# Designing a minibinder against an AbiEii/AbiGii toxin

How does a small protein grip a surface where oily side chains, charges and backbone groups lie side by side? Covering hydrocarbon is favorable, but every polar group taken out of water needs a new partner. That is the problem posed by a strand and its neighboring helices and loops on a bacterial nucleotidyl transferase of the AbiEii/AbiGii toxin family.

Target sequence: MDISLNEPICAATEMMLDASHQLRVATIEDIVAEKLRALLQQPIRNRDRRQDLLDLAIVLSSDTELDRERVARFLIRKAAARRVPVSRAAFHDPDVLIRAERDYSALRTTTRHRFAPFVDADALLHAFVATLPIPEH

Starting binder, 90 residues: QEPPSEVLRFESESSGLSLAEQIKLIEKSIEKYIDPMEKEKLKKEKLYLDVEESFWEKVEKSKDPEVKKAFKKLDKVIDKYTKEGKLIVL

Structure prediction before any mutation:
Amino acid sequence: MDISLNEPICAATEMMLDASHQLRVATIEDIVAEKLRALLQQPIRNRDRRQDLLDLAIVLSSDTELDRERVARFLIRKAAARRVPVSRAAFHDPDVLIRAERDYSALRTTTRHRFAPFVDADALLHAFVATLPIPEH
Amino acid sequence: QEPPSEVLRFESESSGLSLAEQIKLIEKSIEKYIDPMEKEKLKKEKLYLDVEESFWEKVEKSKDPEVKKAFKKLDKVIDKYTKEGKLIVL
Repeated sequence: MDISLNEPICAATEMMLDASHQLRVATIEDIVAEKLRALLQQPIRNRDRRQDLLDLAIVLSSDTELDRERVARFLIRKAAARRVPVSRAAFHDPDVLIRAERDYSALRTTTRHRFAPFVDADALLHAFVATLPIPEH
Repeated sequence: QEPPSEVLRFESESSGLSLAEQIKLIEKSIEKYIDPMEKEKLKKEKLYLDVEESFWEKVEKSKDPEVKKAFKKLDKVIDKYTKEGKLIVL
């Protein structure tokens, strides 16, 4: 059976194509890795990615199981493609934290789902990053 | 083998679809992915919906009756599956 097994998993981009190519399916580890890379890239791109921190907090506070080795491998690959350094220490960079915090509280009024205060989302992020098999520095 | 949780990711740019058509696409895609989950009884699997904040803002600000109609339907689908524990909106 050539069932949809082949859709769900892989770097599962465009396996479900529509006319606009706006819709794609990815694993949760791929999305977590992408959002982690986006946070690290904030100072490089001069962008604020506060929504990605909230999204991570929602995933990390859920009962969804994450394959930490896959997350780390995907993160390293995605970051290398963008020349973004990856380490546990990089997530403590003040520029990364300041940008994620900038106007974060405004998400409370615009989110369509549960809101986690910045201090809680930040704690969830760092607790998770501490468990990733990535370089310390 | 147990399938991983999946993320339905919608990107609103570079589209030939109207806003109402984009909303309908999201609605139909949620249904498409959740129906197999129910039949296979995959109790650990959830569908995540990842849509940019700017998309929701466009929907909220739209005065187009077709957008409002499409969103009302989408909102009901989201509410249903969120209450059933099958959908998480990011």

All structures and binding effects here are a model's predictions, not measurements. Each design is made from, and compared with, the best one so far, called the parent.

## Design 1

Problem: The binder's Phe10 packs against target Gln22 and Leu23, and its Leu90 against target Asp55, Ile58 and Val59. Is swapping phenylalanine 10 to tryptophan and leucine 90 to tyrosine a predicted upgrade or downgrade?

Solution: A large downgrade, with no reliable binding arrangement. Either larger ring may crowd its site.

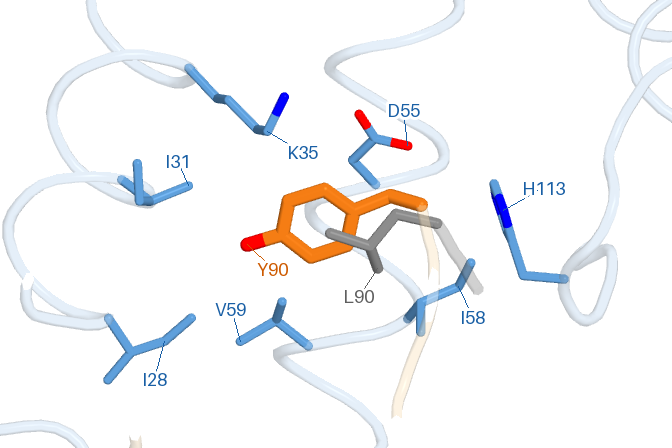
Leucine 90 to tyrosine near target Asp55, Ile58 and Val59, with the old side chain gray, the new one orange and target residues blue. Each close-up shows one of several predicted models, with close polar atoms joined by dashes; a bond that most other predictions lack is treated as absent in the text.

## Design 2

Problem: Binder Glu11 forms a backbone hydrogen bond with target Gln22 and a salt bridge with target Arg24; binder Val89 grazes target Ile58 and His113. With glutamate 11 to glutamine and valine 89 to tyrosine, is the modelled complex more or less stable?

Solution: Much less stable, and its geometry becomes uncertain. Glutamine cannot form the salt bridge, though tyrosine's bulk may also contribute.

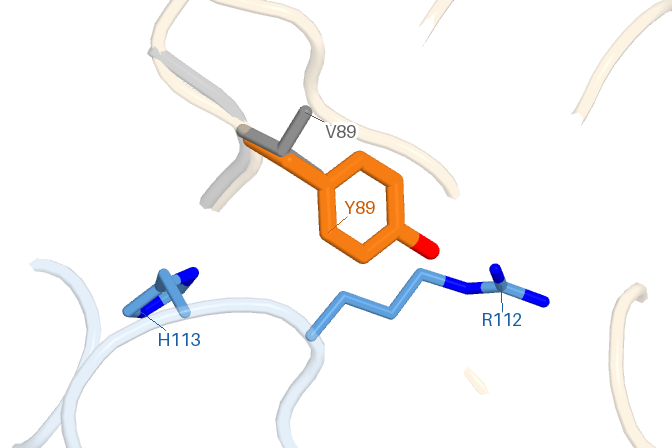
Valine 89 to tyrosine beside target Arg112 and His113.

## Design 3

Problem: Binder Ser5 touches target Ile28 and bonds to its backbone, while binder Tyr33 rests on target Val25. Does swapping serine 5 to aspartate and tyrosine 33 to valine reduce predicted affinity?

Solution: Yes, sharply; the binder cannot be placed with confidence. A charge beside oily Ile28 is a plausible cause, but the swaps are not separated.

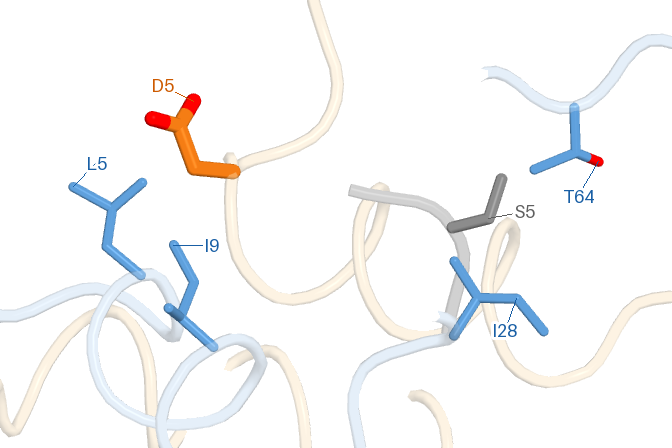
Serine 5 to aspartate, laid onto the parent's pose, near target Ile28 and Thr64.

## Design 4

Problem: Binder Leu17 only brushes target Ser20 and Gln22. Does leucine 17 to tyrosine give a stronger or weaker predicted binder?

Solution: Neither, so the parent stays. Tyr17 packs against Ser20, but binder Tyr48 loses its packing on target Thr64, and binder Glu2 approaches the like-charged target Glu65. These changes may cancel.

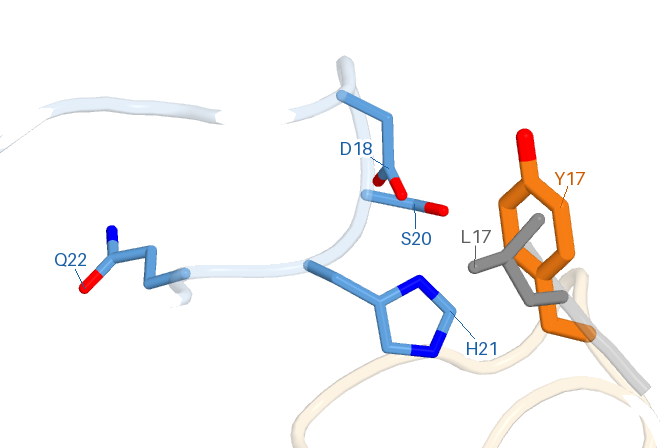
Leucine 17 to tyrosine near target Ser20 and Gln22.

## Design 5

Problem: Binder Gln22 touches and hydrogen-bonds to the target's own Gln22. Binder Tyr48 lies against target Ile28, Val59 and Thr64, hydrogen-bonding to Ser62 and Thr64. Should we expect glutamine 22 to threonine with tyrosine 48 to serine to boost binding?

Solution: No, expect a steep decline, with no dependable pose. Both replacements are probably too short to reach the old partners.

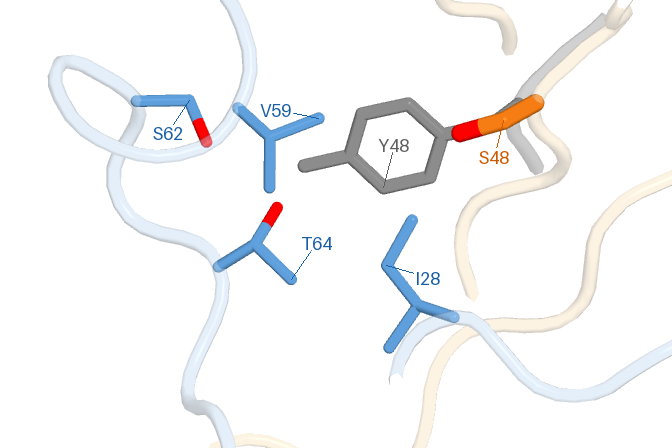
Tyrosine 48 to serine among target Ile28, Val59, Ser62 and Thr64.

## Design 6

Problem: Binder Tyr48 has those same contacts, while binder Trp56 has no steady partner. How does tyrosine 48 to histidine with tryptophan 56 to leucine compare with the parent?

Solution: It probably underperforms. His48 keeps Ile28 and the Thr64 hydrogen bond but loses Val59 and Ser62; Leu56 stays unengaged. The binder shifts, gaining target Arg112 and His113 while losing contacts with Leu23, Asp63 and Thr110. Histidine may fill the site too poorly, although losing tryptophan could disturb the binder itself.

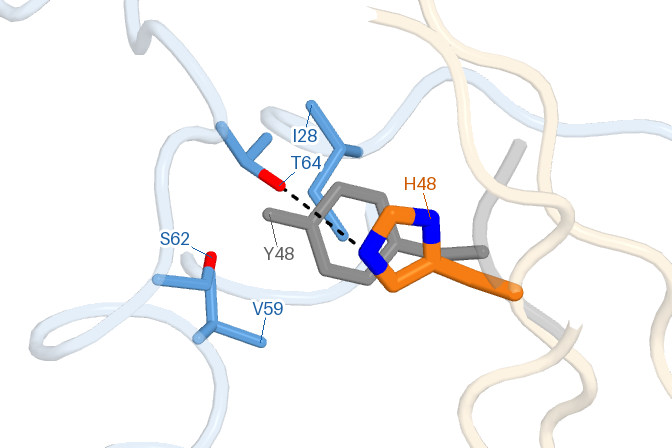
Tyrosine 48 to histidine among target Ile28, Val59, Ser62 and Thr64.

## Design 7

Problem: Binder Glu6 leans on target Val25, and binder Trp56 makes no lasting contact. Is glutamate 6 to tyrosine with tryptophan 56 to glutamate a predicted upgrade or downgrade?

Solution: A downgrade. Tyr6 still meets Val25, and Glu56 skims target Thr110 and Arg112. These contacts do not explain the decline.

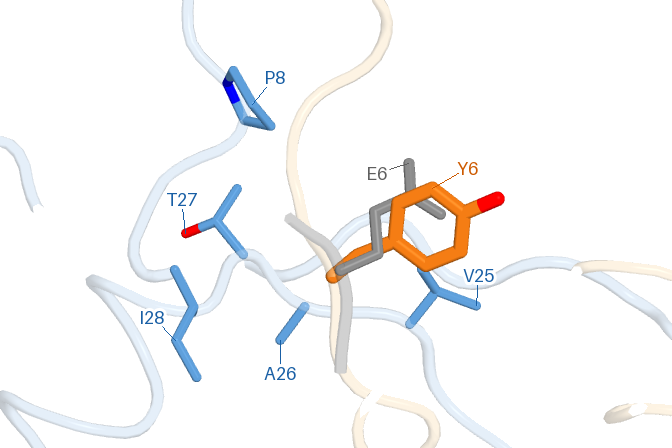
Glutamate 6 to tyrosine beside target Val25, Ala26 and Thr27.

## Design 8

Problem: Binder Tyr33 covers target Val25. Would tyrosine 33 to glutamate make the computed complex more or less stable?

Solution: Far less stable, with no trustworthy arrangement. This swap acts alone, and the likely cost is drawing a carboxylate out of water against a hydrophobic side chain.

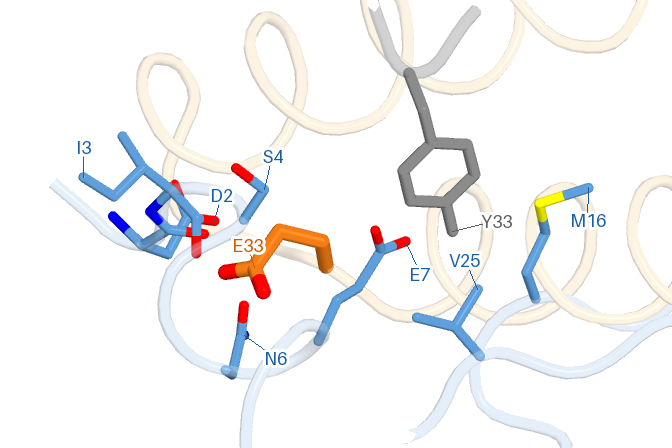
Tyrosine 33 to glutamate, laid onto the parent's pose, near target Met16 and Val25.

## Design 9

Problem: Binder Val7 bonds to the backbone of target Ala26 and nestles against Ile28 and Ile31. Does valine 7 to glutamine reduce predicted affinity?

Solution: Yes, it seems to decrease. The binder shifts, Gln7 finds no steady partner, and binder Ser5 and Glu6 also lose their contacts. Valine favors strands and suits the isoleucines, so it probably pins down this whole stretch.

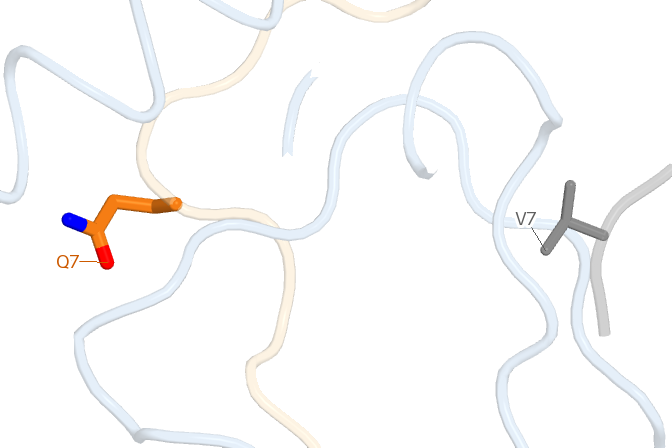
Valine 7 to glutamine, with the old binder laid onto the new pose and no target residue close enough to draw.

## Design 10

Problem: Binder Glu6 sits against target Val25. Does glutamate 6 to leucine give a stronger or weaker predicted binder?

Solution: Stronger, and this becomes the parent. Leu6 keeps the Val25 contact and binder Pro4 gains target Thr27, although binder Leu90 loses target Val59. Hydrocarbon presumably suits Val25 better than a charge does.

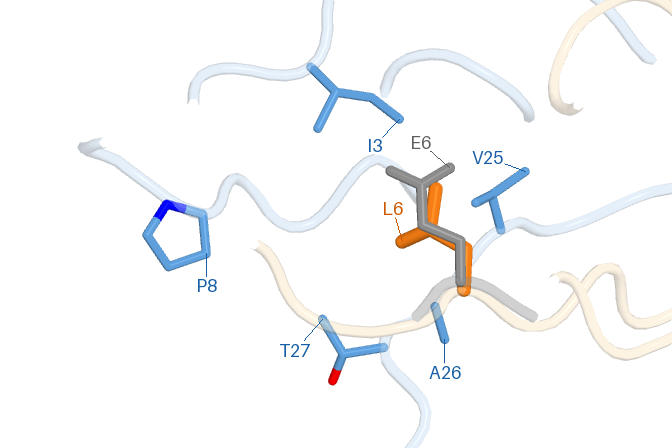
Glutamate 6 to leucine beside target Val25, Ala26 and Thr27.

## Design 11

Problem: Binder Ser12 lies in a loop without a steady target contact. Should we expect serine 12 to glutamate to boost binding?

Solution: No, expect little change, so the swap is dropped. The two chains' Gln22 residues pack together again, but Glu12 finds no partner and probably stays in water.

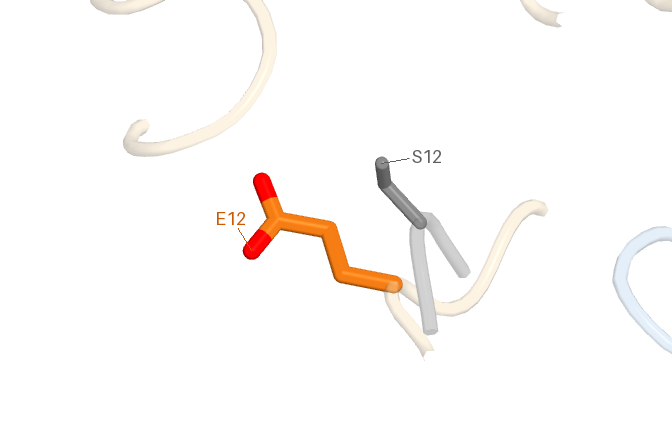
Serine 12 to glutamate, with no target residue close enough to draw.

## Design 12

Problem: Binder Tyr33 contacts target Val25, and binder Val89 now packs against target His113. How does tyrosine 33 to lysine with valine 89 to tyrosine compare with the parent?

Solution: It probably underperforms. Lys33 still reaches Val25, and Tyr89 touches and hydrogen-bonds to target Arg112, but binder Asp50 loses its salt bridge to target Lys35. That loss, or the charge near Val25, may outweigh the new bond.

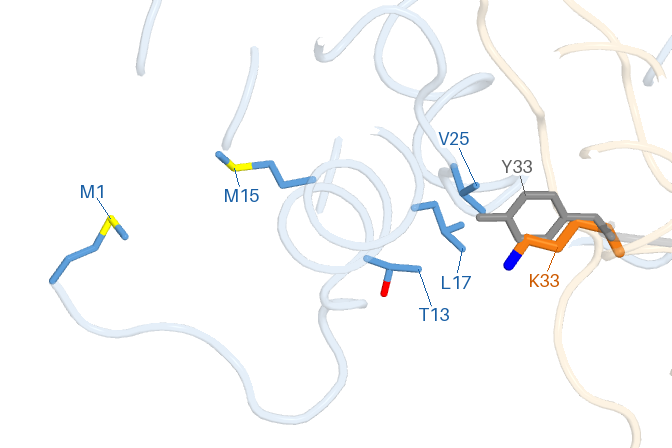
Tyrosine 33 to lysine near target Leu17 and Val25.

## Design 13

Problem: Binder Ile88 lightly touches target Ile58 and Ser62. Is isoleucine 88 to histidine a predicted upgrade or downgrade?

Solution: A downgrade. His88 merely grazes Ser62. So small a contact change explains little; isoleucine may instead support the binder's own strand.

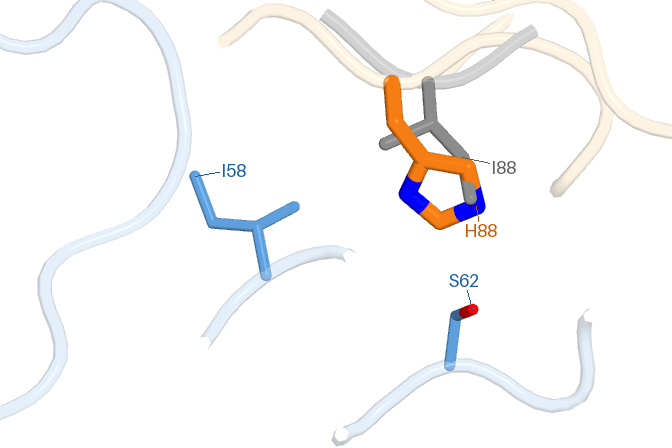
Isoleucine 88 to histidine near target Ile58 and Ser62.

## Design 14

Problem: Binder Gln1 has no regular target contact, and binder Val89 meets target His113. With glutamine 1 to serine and valine 89 to leucine, is the modelled complex more or less stable?

Solution: More stable, and both swaps are carried forward. Ser1 remains free, while Leu89 brushes target Ile58, Arg112 and His113. The contacts give no clear reason, and neither swap can claim the gain alone.

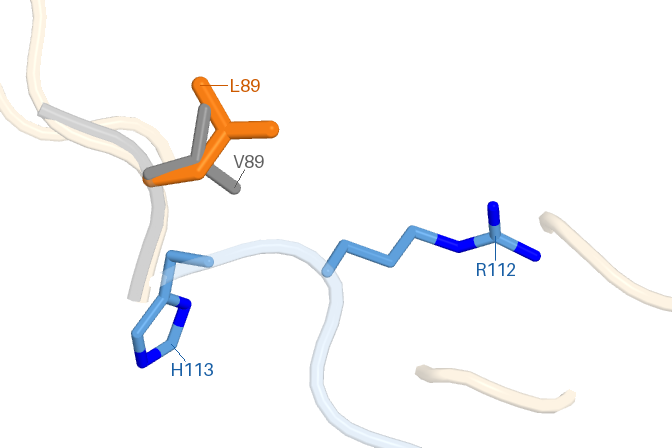
Valine 89 to leucine beside target Arg112 and His113.

## Design 15

Problem: Binder Glu53 now forms a salt bridge with target Arg112, and binder Leu90 rests on target Asp55 and Ile58. Does glutamate 53 to glutamine with leucine 90 to glutamate reduce predicted affinity?

Solution: Yes, severely, leaving no credible pose. One swap removes a charge pair and the other puts a negative charge near Asp55; either could be responsible.

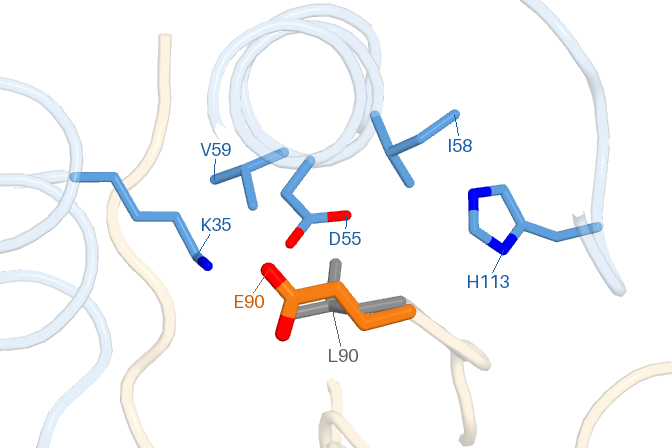
Leucine 90 to glutamate, laid onto the parent's pose, near target Lys35, Asp55 and Ile58.

## Design 16

Problem: Binder Glu2 has no steady partner. Binder Arg9 bonds to the backbone of target Arg24 and pairs with target Glu34. Does glutamate 2 to proline with arginine 9 to valine give a stronger or weaker predicted binder?

Solution: Stronger, making this the new parent. Val9 gives up the salt bridge but keeps the backbone bond and packs against Arg24. Valine may steady the strand and avoid repelling Arg24, though Pro2, despite lacking contacts, could also help.

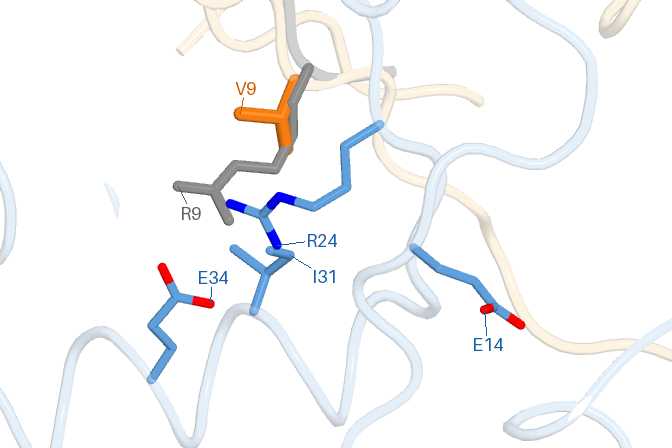
Arginine 9 to valine near target Arg24, Ile31 and Glu34.

## Design 17

Problem: Binder Tyr33 still lies on target Val25, while binder Glu52 makes no lasting contact. Should we expect tyrosine 33 to valine with glutamate 52 to proline to boost binding?

Solution: No, expect about the same, and the parent stays. Val33 only skims Val25, and Pro52 has no partner. The ring seems dispensable here, which points toward Asp5 as the trouble in design 3, although that parent differs.

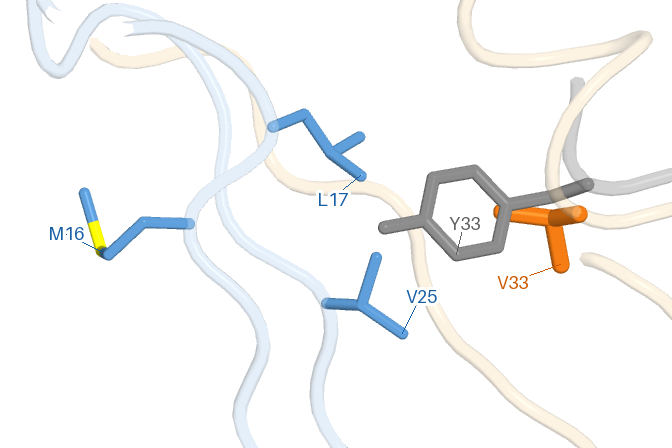
Tyrosine 33 to valine near target Met16, Leu17 and Val25.

## Design 18

Problem: Binder Phe10 packs against target Gln22 and Leu23, and binder Tyr33 against target Val25. How does phenylalanine 10 to histidine with tyrosine 33 to glutamate compare with the parent?

Solution: It probably falls far short, with no convincing placement. Glu33 alone is damaging in design 8, so the effect of His10 cannot be judged.

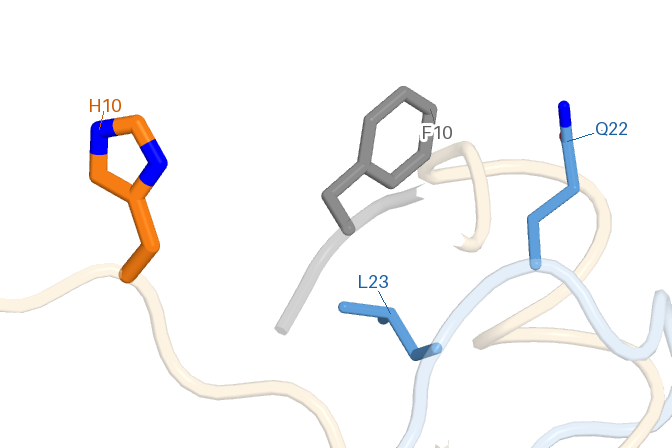
Phenylalanine 10 to histidine, laid onto the parent's pose, beside target Gln22 and Leu23.

## What this target wants

The best is design 16, which has a confidently modelled interface and is predicted to bind far better than the start. It carries glutamine 1 to serine, glutamate 2 to proline, glutamate 6 to leucine, arginine 9 to valine and valine 89 to leucine.

Final binder: SPPPSLVLVFESESSGLSLAEQIKLIEKSIEKYIDPMEKEKLKKEKLYLDVEESFWEKVEKSKDPEVKKAFKKLDKVIDKYTKEGKLILL

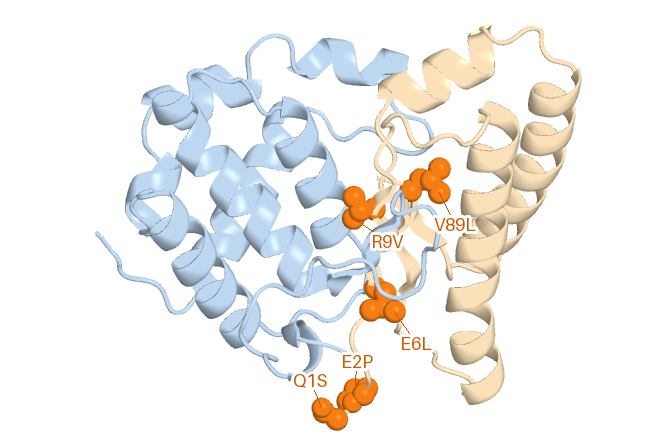
The final complex, with the target pale blue, the binder pale orange and side chains that differ from the start as orange spheres.

The predictions favor a binder strand paired with the target's, with backbone bonds from binder positions 5, 7, 9 and 11 to target Ile28, Ala26, Arg24 and Gln22. Its side chains are best kept largely hydrophobic: Leu6 on target Val25, Val7 on Ile28 and Ile31, Leu8 and Phe10 on Leu23, and Val9 on Arg24.

Beyond the strand, the favored binder keeps Tyr48 for both packing and hydrogen bonding, and aliphatic residues at 88 to 90. Binder Lys46 pairs with target Asp63, Asp50 with Lys35, and Glu53 and Glu60 with Arg112.

The clearest changes to avoid, each tested alone, are glutamine at binder position 7, glutamate at 33 and histidine at 88. Paired swaps also cast doubt on acids at 5 or 90, smaller residues at 48, replacing Trp56, and larger rings at 10, 89 or 90. Overall, the predictions favor compact hydrocarbon on the oily patches and charges only where water or an opposite charge can meet them.